The target was aspartyl/glutamyl-tRNA amidotransferase subunit B from Actinomycetes.

Target sequence: MSESATLVVEVHVPLTPDTEVAEGESRFPWIESLVEFTTELDEAGDIFVVEEGDVFNDAYVIVITGADESTLTGIANRVANLPGIPTGVFAVVTDSDAEELGQGTTIEIS

Starting antibody Fv, with heavy (HC) and light (LC) chains each numbered sequentially: VH: QVQLVQSGAEVKKPGASVKVSCKAFGYGSTSRSIHWVRQAPGQGLEWVGWISGYNGNANYAQKFQGRVTMTRDTSISTAYMELSRLRSDDTAVYYCARYDGEDPLGFIWGQGTMVTVSS VL: DIQMTQSPSSVSASVGDRVTIACRASESISMGLNWYQQRPGKAPQLLIYAADTLSSGVPSRFSGSGSGTDFTLTINSLQPEDFATYYCQQFKSTPLTFGGGTKLEIK

This is the structural model for those sequences.
């Protein structure tokens, strides 16, 4: 049970380009998988995706809510384990009153 | 499959305000970060600002600070841009844009809203 | 702010020609660059994202290259529908900024 209707977790996935991919291949193939994963959770009603993805501080950021902190941070762990996700995934536990991304308690995920 | 549909053309006098809307349509679409970009006749593209899907905070290009307000109504998947104290050089097509699910680091665009500021 | 310098501002070319368009950033943007095509009276459409990845449905005659500060859009074997204005755009940081555009005209 969430302590606040405004509890928010930001999942930050570093935008580290893969310099060894073949010509014509995506440098960030995992983004499609990530978007699909979070969309499925949102459609199923397991979480609420507030933001499908933005770029902040050289990371692709997904913002989720609608569950307790342990559930939301558990989803950040599942993101870090999706195929092709770069190392350095972290979560920021915060709330909807935060003035900007990155304000809150940072949890290293990978 | 997501479409952005904007409100119709506006003609305004200098000193007035204009409010442009941008509604998202499509199965599975939810209100997310919306960027606003304008294009004066015969000119290039100029970023005006964006409203975060995270908490509704907006960030504006310095040029528009103090004259632009971006808001949203998530219950109807609609973003708004209001520009005040209009001048003739605000005459432009105003576009809303957001990141696409299939091409995740590039924009999909609304059809544009022509705003004409004339005496 | 990151300034994007696009050249040339216009190009006259014939169907079947190969055209290159350059975009330079005032500081490194890694691969954080998109290319858009805009036909007269229409909204821009995504052509290439992240410097070299073709958007879904874009013909293979379009290609992008570059990283850091110097980027190129190449159109091989121009078709009549390719006569349009092209813009680069950085997405590394706000304010998001665009190149000044390259108008591709039929010779």

No experiment stands behind these structures or binding outcomes; all are predictions.

## HC R98F and Y99A

HC R98 made no stable contact, and HC Y99 only grazed target D54. Together, the swaps were predicted to worsen binding greatly. The complex could not be modelled with confidence, leaving the cause unclear.

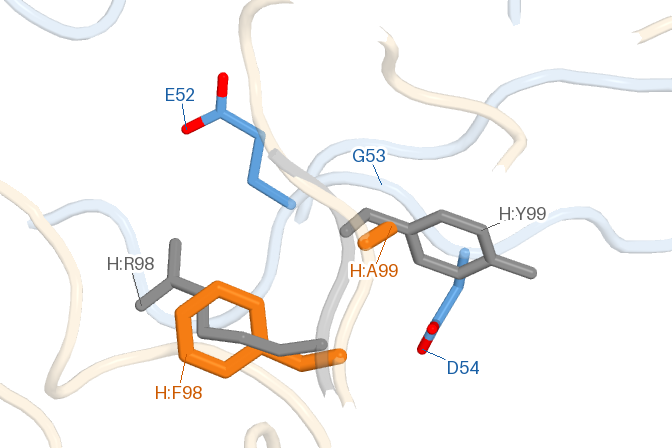
HC R98F and Y99A near target E52, G53 and D54, with old side chains gray, new ones orange and target residues blue. The close-ups each come from a single predicted structure, whose polar contacts are dashed; a bond that most other predictions lack is treated as absent in the text.

## HC S52D

HC S52 had no regular partner. With HC S52D, the binder likely ranked alongside the starting design. The aspartate lay near the like charge of target E51, apparently at little net cost.

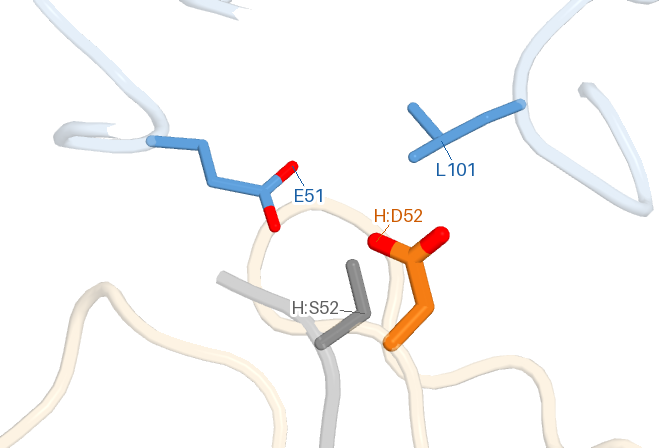
HC S52D beside target E51 and L101.

## HC S52M and LC T94R

Neither original residue touched the target consistently. This variant engaged the target far more strongly in the prediction and became the working design. HC M52 lay against target E99, E100 and L101, while LC R94 hydrogen-bonded to the backbone of target V55. Longer side chains plausibly reached unused surface, though neither swap was tested alone.

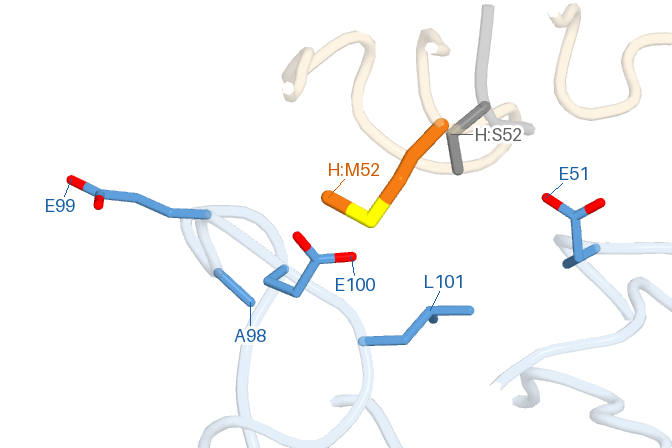
HC S52M with target E99, E100 and L101.

## HC R32S and S33K

HC R32 formed a salt bridge with target E52, and HC S33 hydrogen-bonded to target D54. The swaps weakened predicted binding and were dropped. HC K33 paired with target D54, but HC S32 only brushed the surface. Losing the arginine may have outweighed the gain, even though HC R98 took up a bridge to target E52.

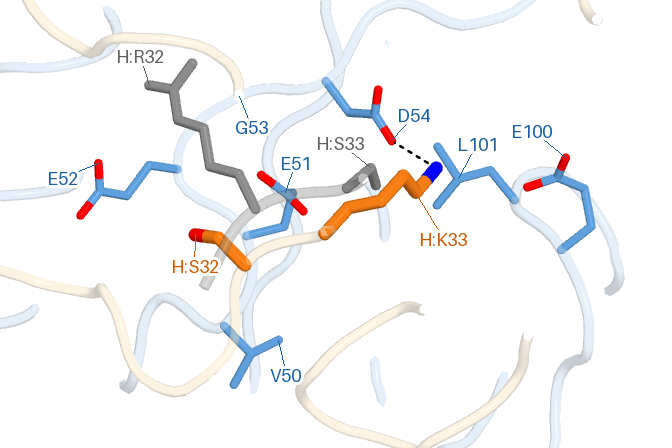
HC R32S and S33K with target E51, E52 and D54.

## HC N57Y and Y99R

HC N57 hydrogen-bonded to the target backbone at D97 and A98, and HC Y99 rested on target D54 and V55. With both swaps, the binder likely ranked above the working design, which it replaced. HC Y57 lay against target D97 and E99. HC R99 kept the tyrosine's partners and added a salt bridge to target D54, a plausible contributor to the shared gain.

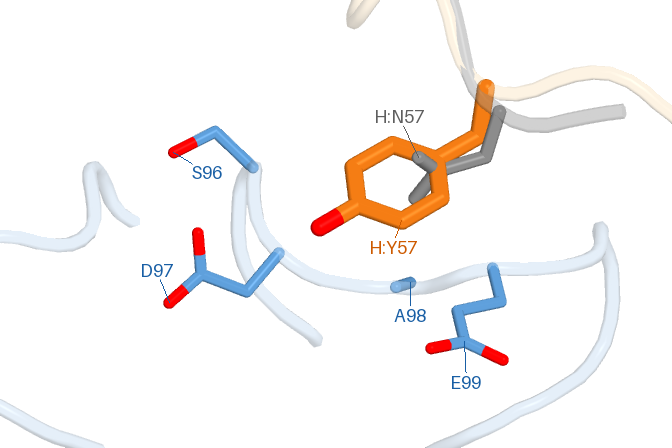
HC N57Y beside target S96 through E99.

## HC G53A

HC G53 lightly touched target V50 and E51. The alanine variant was predicted to engage the target more strongly and was carried forward. Its contacts remained just as faint and did not explain the gain; alanine may have steadied the loop by restricting its backbone.

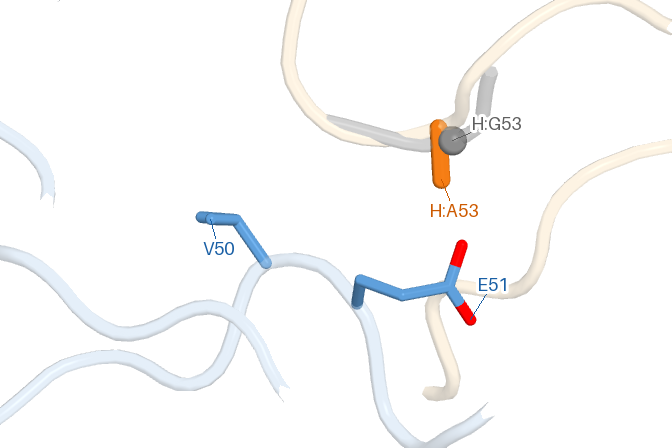
HC G53A near target V50 and E51.

## LC D52T

LC D52 formed a salt bridge with target R27. The swap left predicted binding about the same and was not kept. Threonine scarcely reached target R27, suggesting that the bridge was dispensable.

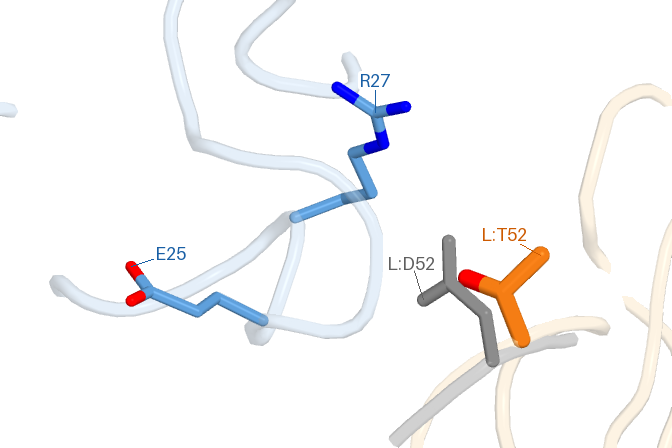
LC D52T near target E25 and R27.

## HC R32Q and LC D52S

HC R32 and LC D52 formed salt bridges with target E52 and R27, respectively. With these swaps, the binder likely ranked below the working design. Both bridges became hydrogen bonds. Since LC D52T had been tolerated, the lost HC charge was the likelier cause.

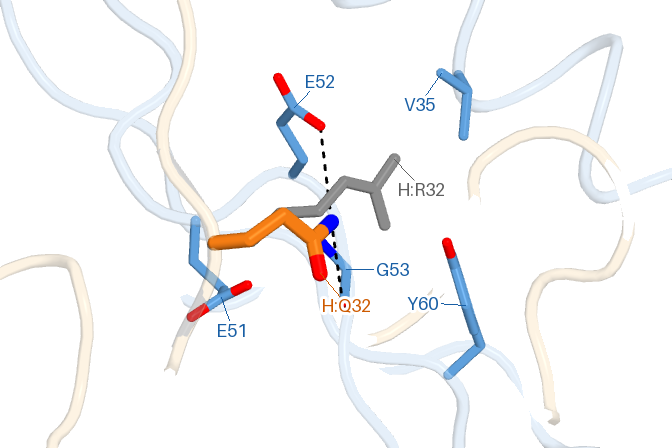
HC R32Q with target E51, E52 and G53.

## HC T30N

HC T30 made no lasting contact. The asparagine variant was predicted to bind about as strongly as the working design, which stayed unchanged. The new side chain found no partner either.

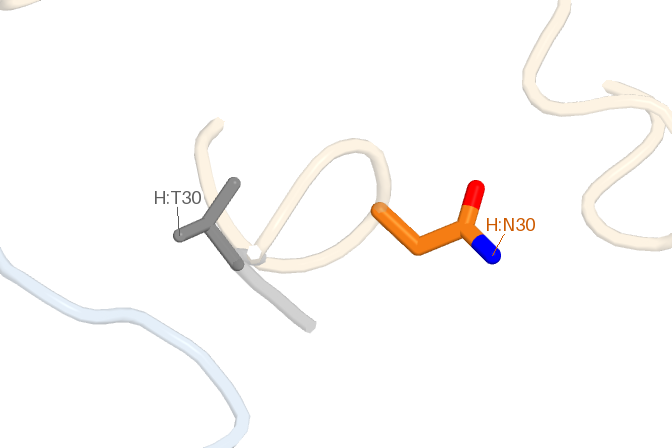
HC T30N, with the old binder overlaid on the new pose and no target residue near enough to draw.

## HC S33H and LC T53Q

HC S33 hydrogen-bonded to target E51, and LC T53 rested on target S26. The pair of swaps sharply worsened predicted binding. Yet HC H33 contacted target E51, D54 and L101, and LC Q53 reached target R27, although HC Y54 lost its hydrogen bond to target E10. The contacts offered no clear explanation; histidine may have crowded a site suited to serine.

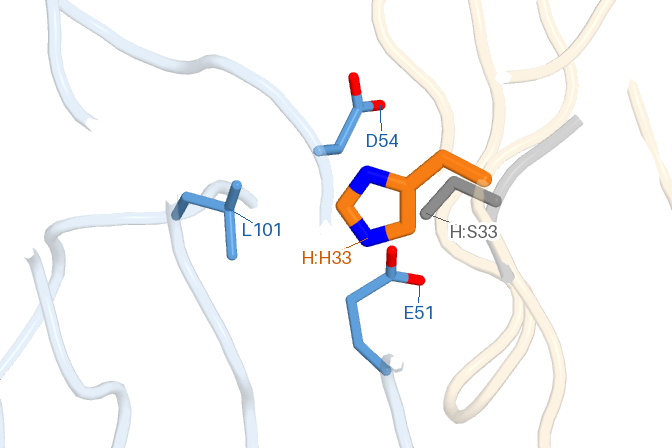
HC S33H among target E51, D54 and L101.

## HC H35F and R99S

Both original residues held target D54, HC H35 by a hydrogen bond and HC R99 by a salt bridge. With the swaps, the binder likely ranked far below the working design. Neither replacement engaged that aspartate, and HC W50 lost contact with it too. Stripping the carboxylate of its polar partners was probably costly.

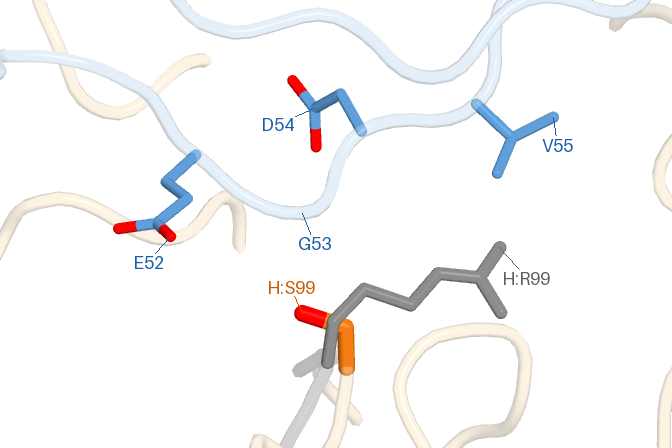
HC R99S near target E52 through V55.

## HC H35R and Y54W

HC H35 hydrogen-bonded to target D54, while HC Y54 nestled among target V8, V50, V63 and L101 and hydrogen-bonded to E10. The variant's modelled binding was far weaker. HC R35 gained a salt bridge to target D54, but HC W54 exchanged target V63, L101 and E10 for T6, D95 and S96. Either larger side chain could have disturbed the fit.

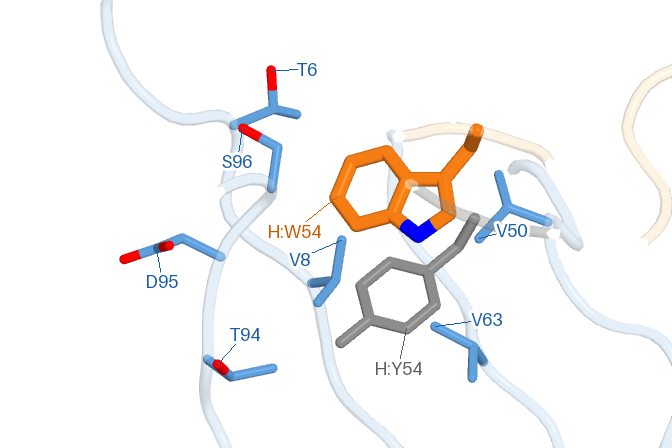
HC Y54W with target T6, V8, V50, D95 and S96.

## HC T30R and Y54I

HC T30 lacked a partner, whereas HC Y54 covered the target's hydrophobic patch. These swaps greatly reduced predicted binding. HC R30 paired with target E52, but HC I54 retained only target V50 and V63. Isoleucine probably covered too little of the patch, though its effect was not isolated.

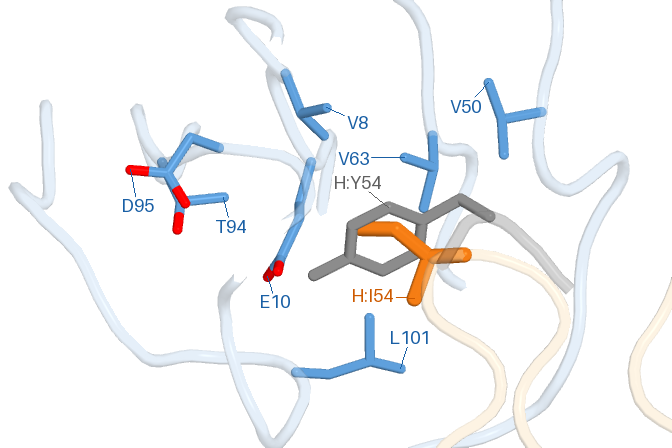
HC Y54I with target V8, E10, V50, V63 and L101.

## HC P104G

HC P104 sat against target I31 and Y60. With glycine there, the binder likely ranked below the working design. Only a faint touch on target Y60 remained, suggesting that the proline ring had supplied useful packing and perhaps loop rigidity.

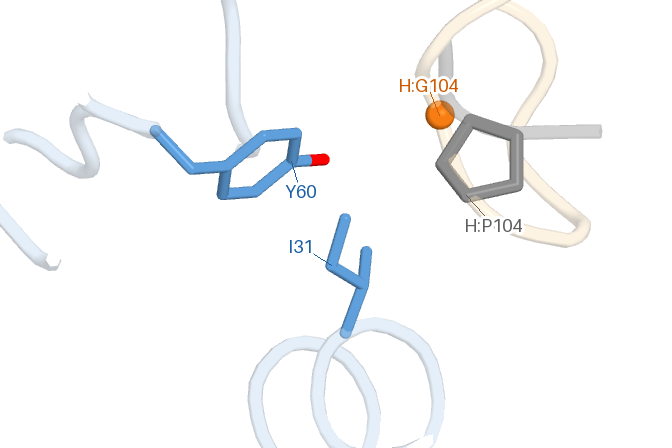
HC P104G beside target I31 and Y60.

## HC S31K and A53T

HC S31 shared a backbone hydrogen bond with target E52, and HC A53 skimmed target V50 and E51. The variant was expected to bind about as strongly as the working design and was not adopted. HC K31 kept the backbone bond and paired with target D42, HC T53 made no stable contact, and HC Y54 lost its bond to target E10. Gains and losses may have cancelled.

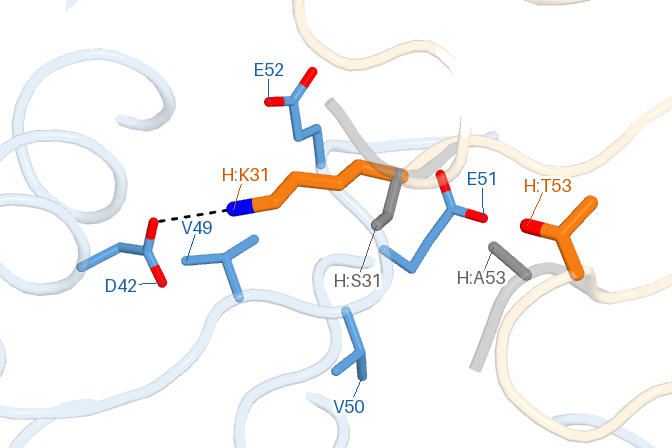
HC S31K and A53T with target D42, V50, E51 and E52.

## HC R99Q and LC T53F

HC R99 paired with target D54 and touched V55, while LC T53 met target S26. Swapping both made predicted binding much worse. HC Q99 still touched target D54, without a salt bridge, and LC F53 lay on target E25 and S26. The lost charge was a plausible cause, despite a new bridge from LC R94 to target D54, but added bulk at LC 53 could also have mattered.

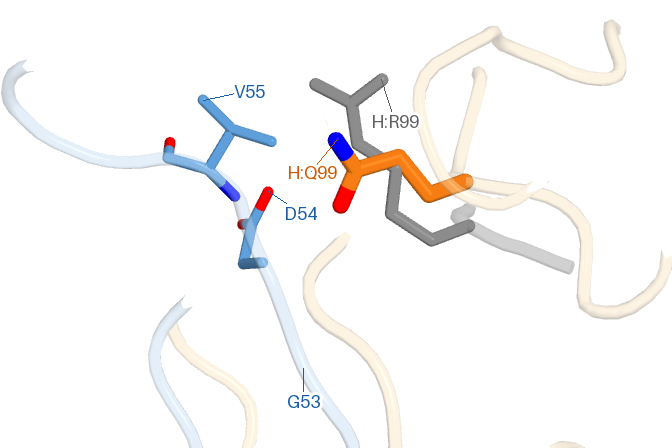
HC R99Q with target G53, D54 and V55.

## HC S29Y

HC S29 had no consistent target contact. With tyrosine there, the binder likely ranked alongside the working design, which was retained. The ring also found no partner, probably explaining the tolerance.

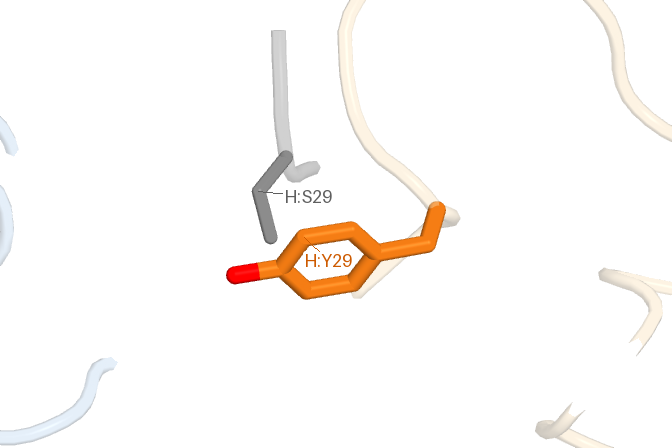
HC S29Y, with the old binder overlaid on the new pose and no target residue within drawing range.

## What the predictions favored

The best design carried HC S52M, G53A, N57Y and Y99R with LC T94R. Its predicted binding ranked far above the start, and its interface was modelled with confidence.

Final sequence: VH: QVQLVQSGAEVKKPGASVKVSCKAFGYGSTSRSIHWVRQAPGQGLEWVGWIMAYNGYANYAQKFQGRVTMTRDTSISTAYMELSRLRSDDTAVYYCARRDGEDPLGFIWGQGTMVTVSS VL: DIQMTQSPSSVSASVGDRVTIACRASESISMGLNWYQQRPGKAPQLLIYAADTLSSGVPSRFSGSGSGTDFTLTINSLQPEDFATYYCQQFKSRPLTFGGGTKLEIK

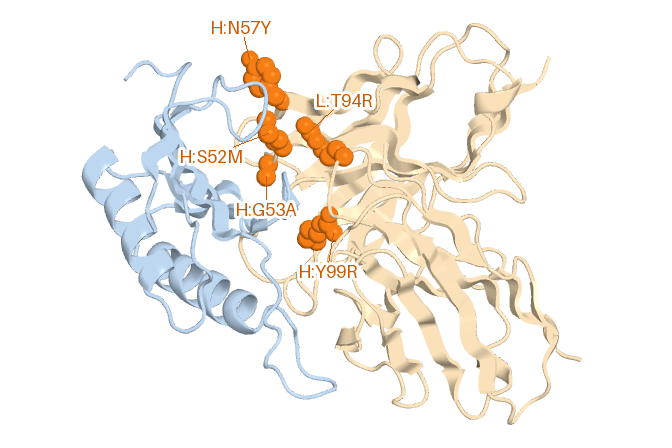
The final complex, with the target pale blue, the binder pale orange and side chains that differ from the start as orange spheres.

The predictions favored positive charges and hydrogen-bond donors along the target's acidic stretch: HC R32 at E52, HC H35 and R99 at D54, and a small HC S33 at E51. They also favored well-fitted nonpolar packing, with HC Y54 on the target's valine patch, HC M52 against target L101 and HC P104 on target I31 and Y60. Alanine was preferred to glycine at HC 53. HC Y57, on target D97 and E99, and LC R94, finally paired with target E100, belonged to favorable variants but were never isolated.

HC 29 and 30 and LC 52 tolerated the single swaps tried. The changes to avoid, inferred mostly from paired swaps, were removing the charge at HC 32 or 99, enlarging HC 33 or LC 53, and replacing HC H35, Y54 or P104. Extra contacts nearby did not rescue predicted binding in such variants.